# Mutating a minibinder at a strand edge of a MaoC-like protein

The edge of a β-sheet poses two chemical problems: a binder must align with its backbone hydrogen-bonding groups while fitting the hydrophobic and charged side chains around them. Here the target was a bacterial MaoC-like domain-containing protein, and the binder had 70 residues.

Target sequence: MALKKTNADMGPLKLTYDDFKVGYKGSFTKSVTERDNDMFGELSGDMNPIHFDDAVGRKLGFKGRVSNGFVQESRIAAALIETFGSDDTIVVALEKNTRFLKPVYMDDEITATVEVVGRVPALRALKIKAGCVNGDGEQVVATNMTIIIVSPK

Starting binder: MPVELEVELKKEDDYEVVITRRQGDVETIIIIPLDDPDNVDYDLVRKVIRKLGFNPEEIEDNIAALKEML

In silico complex, binder last:
């Protein structure tokens, strides 16, 4: 390891706006854990009992408590960075529209996908179709976004 | 946990280069669309493999393997 070049030894990684053609896409898979859900409650102040009390979830027709929708949605932010981020690209979200389609439970596997479906070169903007699927392949989040690709000086 | 890299050429409706990084329960996949399998943007493929944290030897080994698929 000490005898091999690293990414730092190769200089900055230079992905650019022009690299991100329509059809360029990525995904990021990570389970939603009880810890994630608890941390989000603490972070946000959203202590809605539907997210913390299995009996409340079951009264509403769910299997038990459901993950806060923003937790599985946050996997889209990770997918954006994994797909577009580099030393020469900063991803800035300009707008999004999100629908929460199905419940997510503790320990569900979530795959977030982001795909370039349009470009506005004058604004260095990308139109993104994004979403999340669970381990059964069911869509649980659908999101349309506009992001800006900014190059740091 | 060991980090795994897989580079694949897939043809469903269109050709795609599929680059997968896997470590434990975390998986990242980047898909580069190909308009023409005879005109692959190998610079972009290299950049993506590097972005996923792989060294120059791993990059060039996978580029060579991809060229063999085409």
């Amino acid at each position: 390891m000490a005898l091999k070049k690293t990414n730092a030894d190769m200089g900055p990684l230079k992905l650019t706006y022009d690299d991100f053609k329509v059809g360029y896409k990525g995904s990021f898979t990570k389970s939603v854990t009880e810890r994630d859900n608890d941390m989000f409650g603490e972070l946000s102040g959203d202590m809605n009992p539907i997210h913390f009390d299995d009996a409340v979830g079951r009264k509403l027709g769910f299997k038990g408590r459901v993950s806060n929708g923003f937790v599985q949605e946050s996997r889209i932010a990770a997918a954006l960075i994994e797909t577009f981020g580099s030393d020469d690209t900063i991803v800035v979200a300009l707008e999004k529209n999100t629908r929460f389609l199905k419940p997510v439970y503790m320990d569900d596997e979530i795959t977030a996908t982001v795909e370039v479906v349009g470009r506005v070169p004058a604004l260095r903007a990308l139109k993104i179709k994004a979403g999340c699927v669970n381990g059964d392949g069911e869509q649980v989040v659908a999101t349309n976004m506009t992001i800006i690709i900014v190059s740091p000086k | 946990m060991p980090v795994e890299l897989e580079v694949e050429l897939k043809k469903e409706d269109d050709y795609e280069v599929v680059i997968t990084r896997r470590q434990g329960d975390v998986e990242t996949i980047i898909i580069i669309p190909l308009d023409d399998p005879d005109n692959v943007d190998y610079d972009l493929v290299r950049k993506v493999i590097r972005k996923l944290g792989f060294n120059p030897e791993e990059i060039e080994d996978n580029i060579a393997a991809l060229k063999e698929m085409l």

All structures and binding outcomes were computed predictions, and none was measured experimentally.

Initially, binder strand 3 paired with target Lys25, Ser27 and Thr29. Binder helix 1 directed Lys47, Arg50 and Lys51 toward backbone groups around target Leu13 and Glu82. Each design was made from the current lead, at first the starting binder, and replaced it only if predicted to bind better. Residues below are the binder's unless assigned to the target.

## Strand 3 and the adjoining helix

Taken as a pair, I30H/L44I appeared to disfavor predicted binding. Ile30 had packed against target Tyr24 and Thr83; histidine kept the latter contact and hydrogen-bonded to target Tyr24 and the Glu82 backbone. Ile44 reached target Tyr24 as well as Asp19. The new bonds may not have repaid the cost of removing water from histidine.

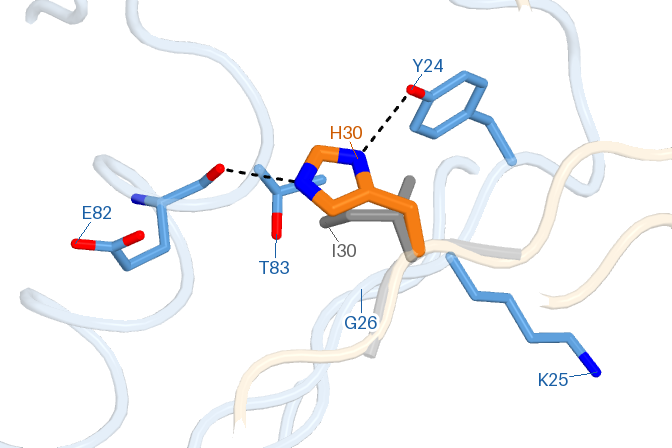
I30H near target Tyr24, Glu82 and Thr83, with the old side chain gray, the new one orange and target residues blue. Each close-up shows one of several predicted models, with close polar atoms joined by dashes; the description keeps to bonds found in a majority of the models.

The verdict on I30T/I31A/V48R/K51L was much poorer predicted binding. No reliable bound arrangement emerged. Leucine could not supply Lys51's hydrogen bonds to the target backbone at Ile81, Glu82 and Gly85, a plausible but unisolated cause.

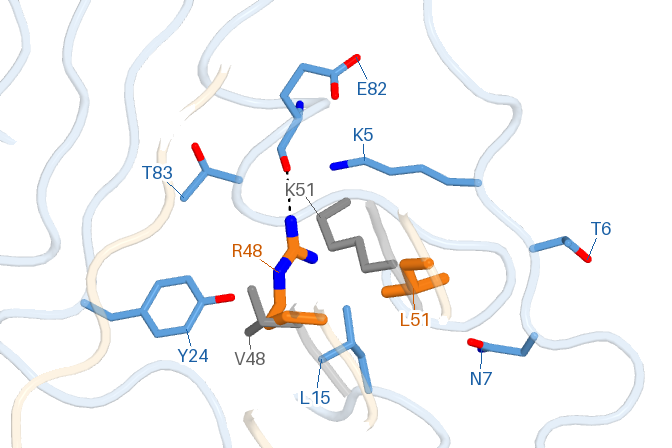
K51L and V48R near target Leu15, Tyr24, Glu82 and Thr83.

With R50Y/L52Q, the modelled complex seemed about as tightly bound. Tyr50 retained target Leu13 but lost arginine's contacts with target Met10 and Gly11, while position 52 still only grazed target Glu82. The contacts did not explain why these losses were tolerated.

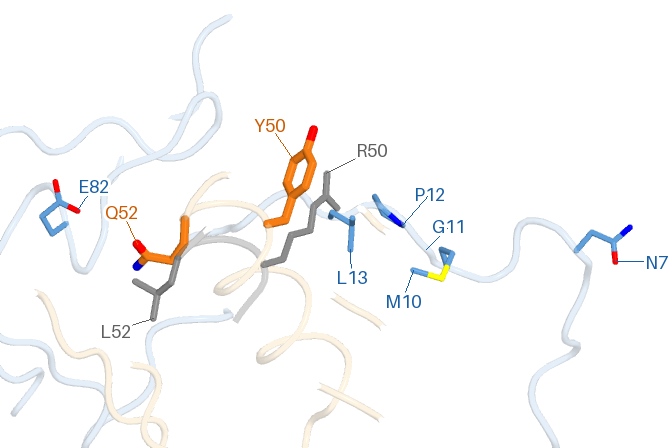
R50Y and L52Q near target Met10, Gly11, Leu13 and Glu82.

Carrying I29F/I31V, the binder was predicted to bind better and became the current lead. Both positions kept their strand pairing, and Phe29 added packing against target Gly26 and Ser27 and another hydrogen bond to that serine. Arg50 gained a bond to the target Pro12 backbone. The ring's broader coverage may have helped, although neither mutation was tested alone.

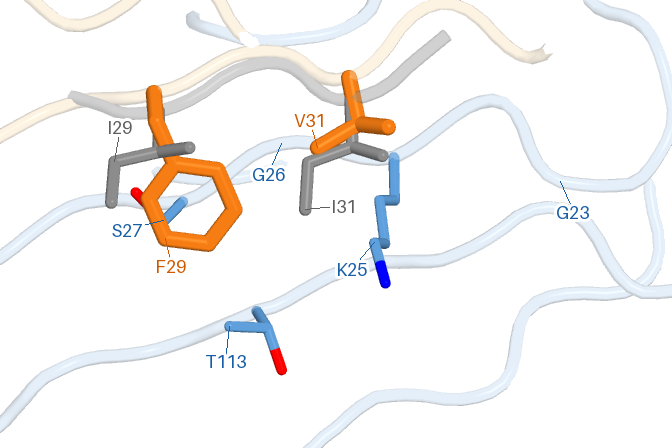
I29F and I31V near target Lys25, Gly26 and Ser27.

When mutated by I30L/V31L/L44K/F54S, the binder was expected to bind far less strongly. It could not be placed reliably on the target. Ile30 and Val31 had packed against target Tyr24 and Lys25, and replacing these strand-favoring, β-branched residues may have disturbed the pairing.

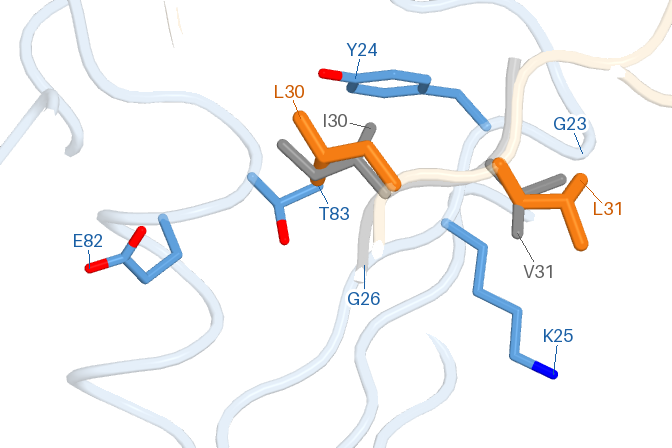
I30L and V31L near target Tyr24, Lys25 and Thr83.

The next design, V26P/E27M/F54R/P56Y, was a looser predicted binder than the current lead. Pro26 packed against target Phe28, but Met27 lost the backbone bonds to target Thr29, perhaps because the adjacent proline distorted the strand. Arg54 made no lasting contact, and Tyr56 added a backbone hydrogen bond to target Asn7.

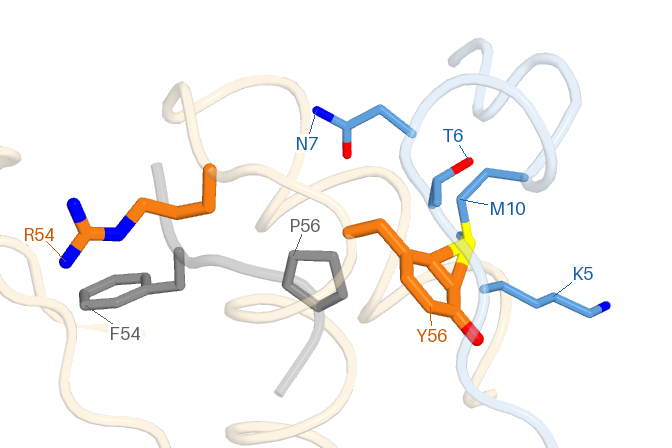
P56Y and F54R near target Lys5, Thr6, Asn7 and Met10.

## Helix 1 and the target loop

Taken together, E27Q/L44Q/K47R/R50M appeared to disfavor computed binding. Gln27 stayed paired, and target Asp19 gained a hydrogen bond from Gln44 and a salt bridge from Arg47. However, methionine lacks side-chain donors, and losing Arg50's bonds to the target backbone at Met10, Gly11 and Pro12 may have outweighed those gains.

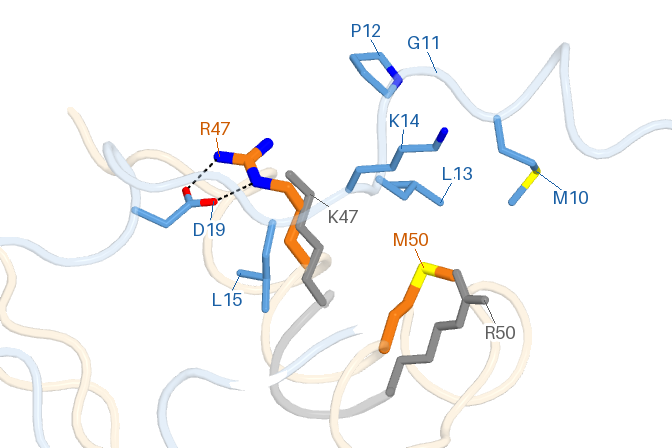
K47R and R50M near target Met10 through Leu15 and Asp19.

For F29Y/L44W/K47R/P56F, the result was much poorer predicted binding. Trp44 added contacts with target Asp19 and Lys21, and Arg47 formed a salt bridge to that aspartate. Tyr29 lost target Gly26, while Phe56 lost target Thr6 and Asn7, suggesting that the larger side chains fitted less well.

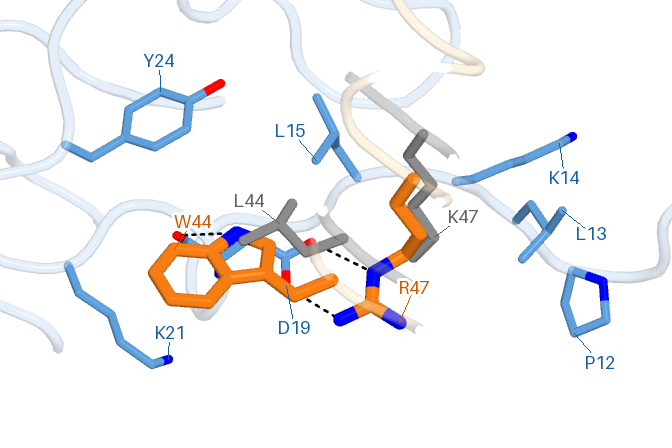
K47R and L44W near target Leu13, Asp19 and Lys21.

With V48T/R50M/I59L, the modelled complex seemed far more loosely bound. Met50 again gave up arginine's hydrogen bonds to the target backbone, retaining only packing against target Met10. Positions 48 and 59 had been marginal contacts, so any effect of theirs may have arisen within the binder's fold.

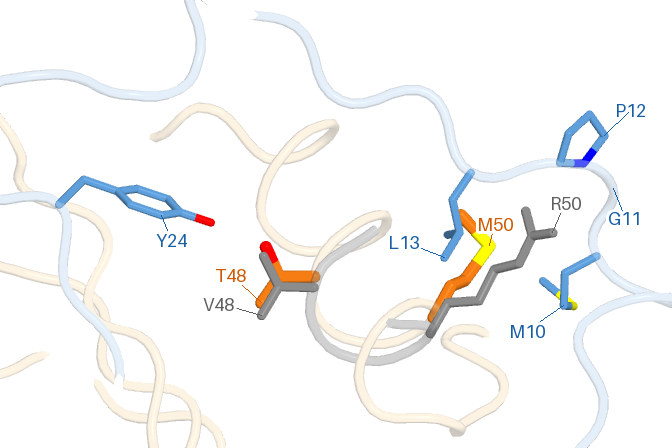
R50M and V48T near target Met10 through Leu13 and Tyr24.

## The middle of the paired strand

Carrying F29L/I30Q/V48F/K51L, the binder was predicted to bind far worse than the current lead. As in the earlier K51L design, no dependable complex emerged. Both designs removed the lysine's amine, enlarged position 48 near target Tyr24 and made position 30 polar, leaving these causes inseparable.

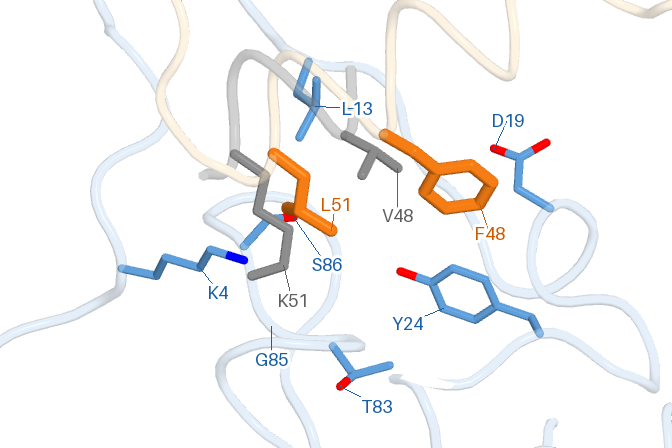
K51L and V48F near target Leu13, Tyr24, Thr83 and Gly85.

Once mutated by T28V/I30V/V48Q, the binder was expected to bind much less strongly. Val28 gained target Phe28, and Gln48 hydrogen-bonded to target Tyr24 and Thr83, but both Val30 and Lys51 lost packing against that threonine. A longer, polar residue at position 48 may have disrupted its neighbors.

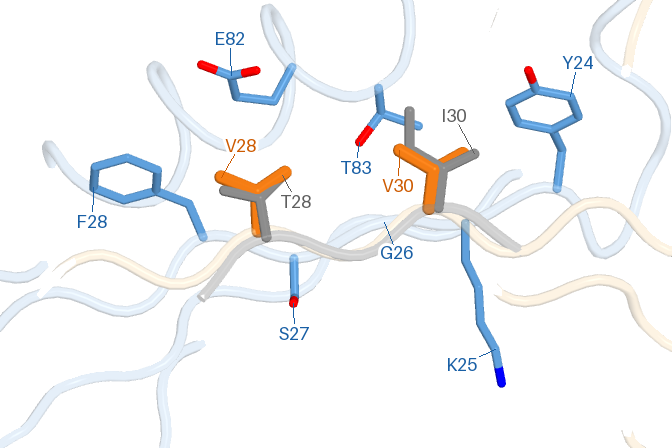
I30V and T28V near target Tyr24, Phe28, Glu82 and Thr83.

Evaluation of F29H/P33V/R50Y gave a looser predicted binder. His29 stayed paired without phenylalanine's packing, Val33 largely lost proline's contacts with target Gly23 and Tyr24, and Tyr50 lacked arginine's hydrogen bonds. Because R50Y had been tolerated earlier, the strand mutations may have mattered more.

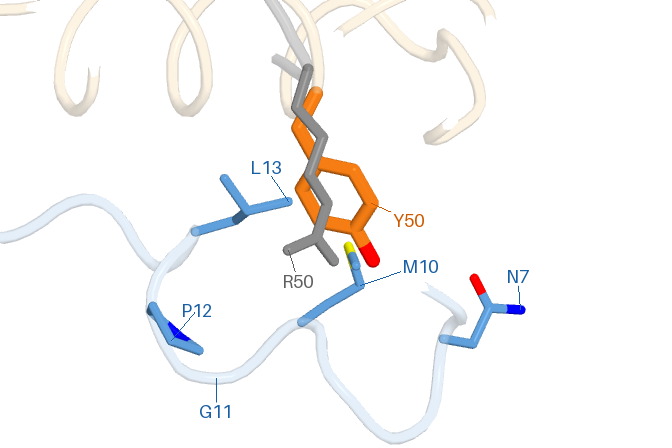
R50Y near target Met10, Gly11, Pro12 and Leu13.

Considered as a pair, F29V/I30T appeared to disfavor predicted binding. Val29 kept its pairing with target Ser27 but lost the ring's packing, while Thr30 retained target Tyr24 and lost target Thr83. Shrinking two adjacent side chains may have removed too much contact in this background, although Val26 gained target Phe28 and Lys30.

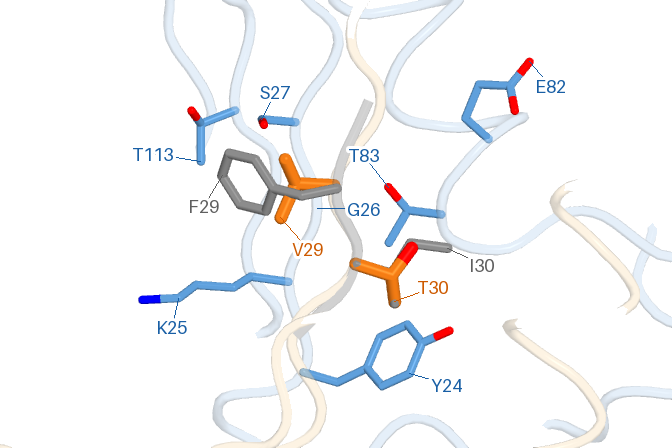
I30T and F29V near target Tyr24, Gly26, Ser27 and Thr83.

The outcome of I30R/L44A/R50A was much poorer predicted binding. Arg30 exchanged packing against target Tyr24 for a salt bridge to target Glu82. Ala44 no longer reached target Asp19, and Ala50 could not reproduce arginine's hydrogen bonds. One new charge pair apparently could not offset these losses.

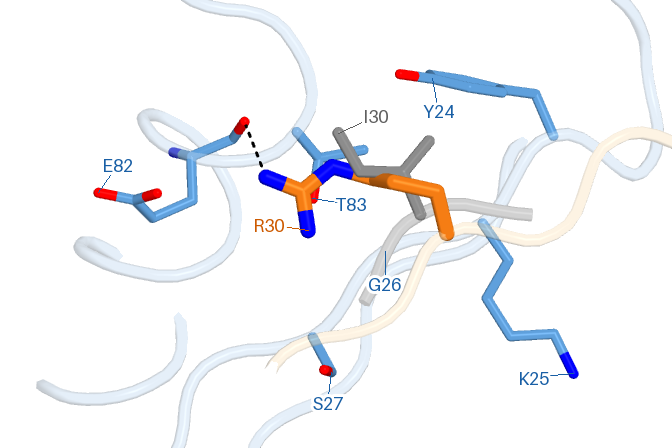
I30R near target Tyr24, Glu82 and Thr83.

With E27K/T28I/I30T/I49M, the modelled complex seemed more tightly bound, and this design became the current lead. Lys27 stayed paired with target Thr29 and packed against it. Ile28 added target Phe28 to its contact with target Glu82, and Val26 gained target Phe28 and Lys30. Thr30 kept only target Tyr24, while Met49 made no steady contact. Hydrophobic coverage of target Phe28 may have helped, although similar contacts had appeared in poorer designs.

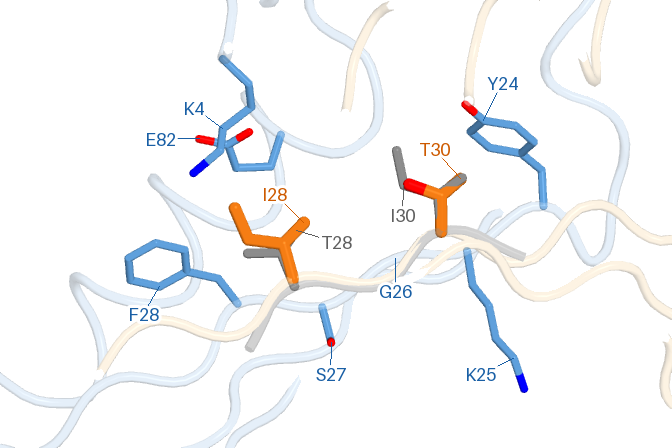
I30T and T28I near target Tyr24, Phe28 and Glu82.

## Binder loops and the interface rim

Carrying D14P/F29V/V40P, the binder was predicted to bind better and became the current lead. Val29 lost packing against target Ser27 but remained paired, and Glu16 regained a salt bridge to target Lys25. Both changes had also accompanied F29V/I30T, so they did not explain the gain. Neither proline contacted the target steadily, but they may have stiffened the binder's loops.

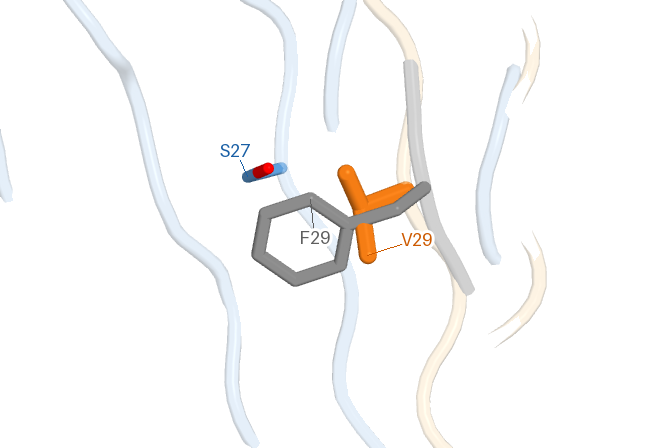
F29V near target Ser27.

When mutated by V26G/P56D, the binder was expected to bind less strongly. Gly26 lost valine's packing against target Phe28 and Lys30, and Asp56 only brushed target Met10, where proline had packed. Arg50 also lost its bonds to the target backbone, suggesting that nonpolar rim contacts helped seat the binder.

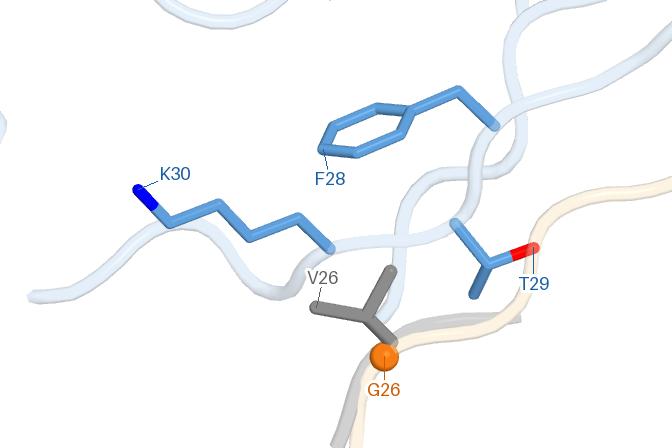
V26G near target Phe28, Thr29 and Lys30.

The D13E/N55S/A64E design was predicted to bind about as tightly as the current lead and was not retained. None of these positions made lasting target contact before or after mutation, consistent with the neutral result.

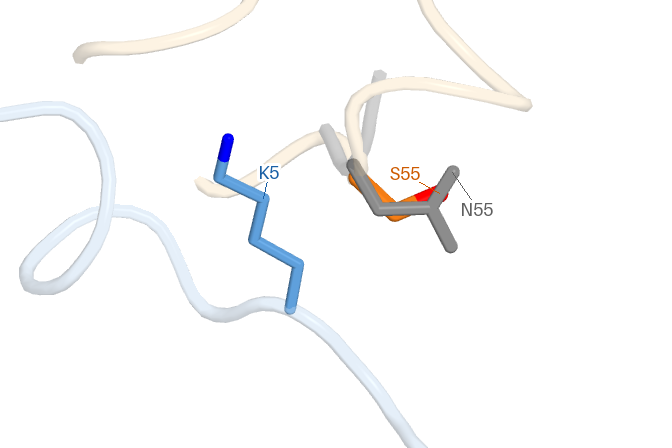
N55S near target Lys5.

Taken as a set, D25Q/I28N/K47D/G53E appeared to disfavor predicted binding. Asn28 lost target Phe28, while Gln25 and Glu53 only skimmed the surface. Asp47 lost lysine's bond to the target Lys14 backbone and its salt bridge to target Asp19, which the new negative charge probably repelled.

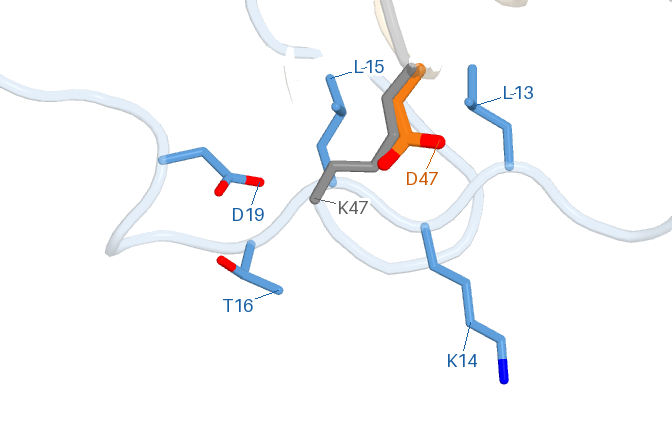
K47D near target Leu13, Lys14, Leu15 and Asp19.

## The whole interface

The best design combined I29F/I31V, E27K/T28I/I30T/I49M and D14P/F29V/V40P in succession, and was predicted to bind far better than the start, with a confidently modelled interface.

Final binder: MPVELEVELKKEDPYEVVITRRQGDVKIVTVIPLDDPDNPDYDLVRKVMRKLGFNPEEIEDNIAALKEML

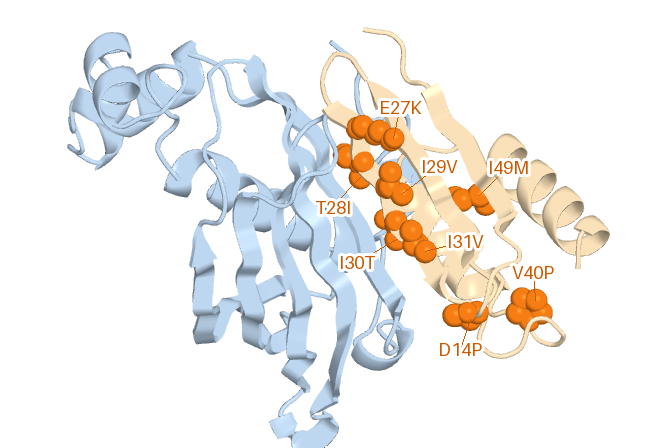
The final complex, with the target pale blue, the binder pale orange and side chains that differ from the start as orange spheres.

Because mutations came in groups, individual preferences remained inferences. The predictions favored an intact strand pairing positions 27, 29 and 31 with target Thr29, Ser27 and Lys25. Branched hydrophobic residues at 26 and 28 covered target Phe28, while Thr30, Ile32 and Pro33 met target Tyr24. Leads carried isoleucine or threonine at 30 and did not require a ring at 29. On helix 1, the predictions favored the cationic donors Lys47, Arg50 and Lys51 facing the target backbone, supported by nonpolar Leu44 and, on helix 2, Pro56.

The predictions argued against proline or glycine at 26, large polar residues at 30, an acid at 47, replacing Val48, and side chains without hydrogen-bond donors at 50 or 51.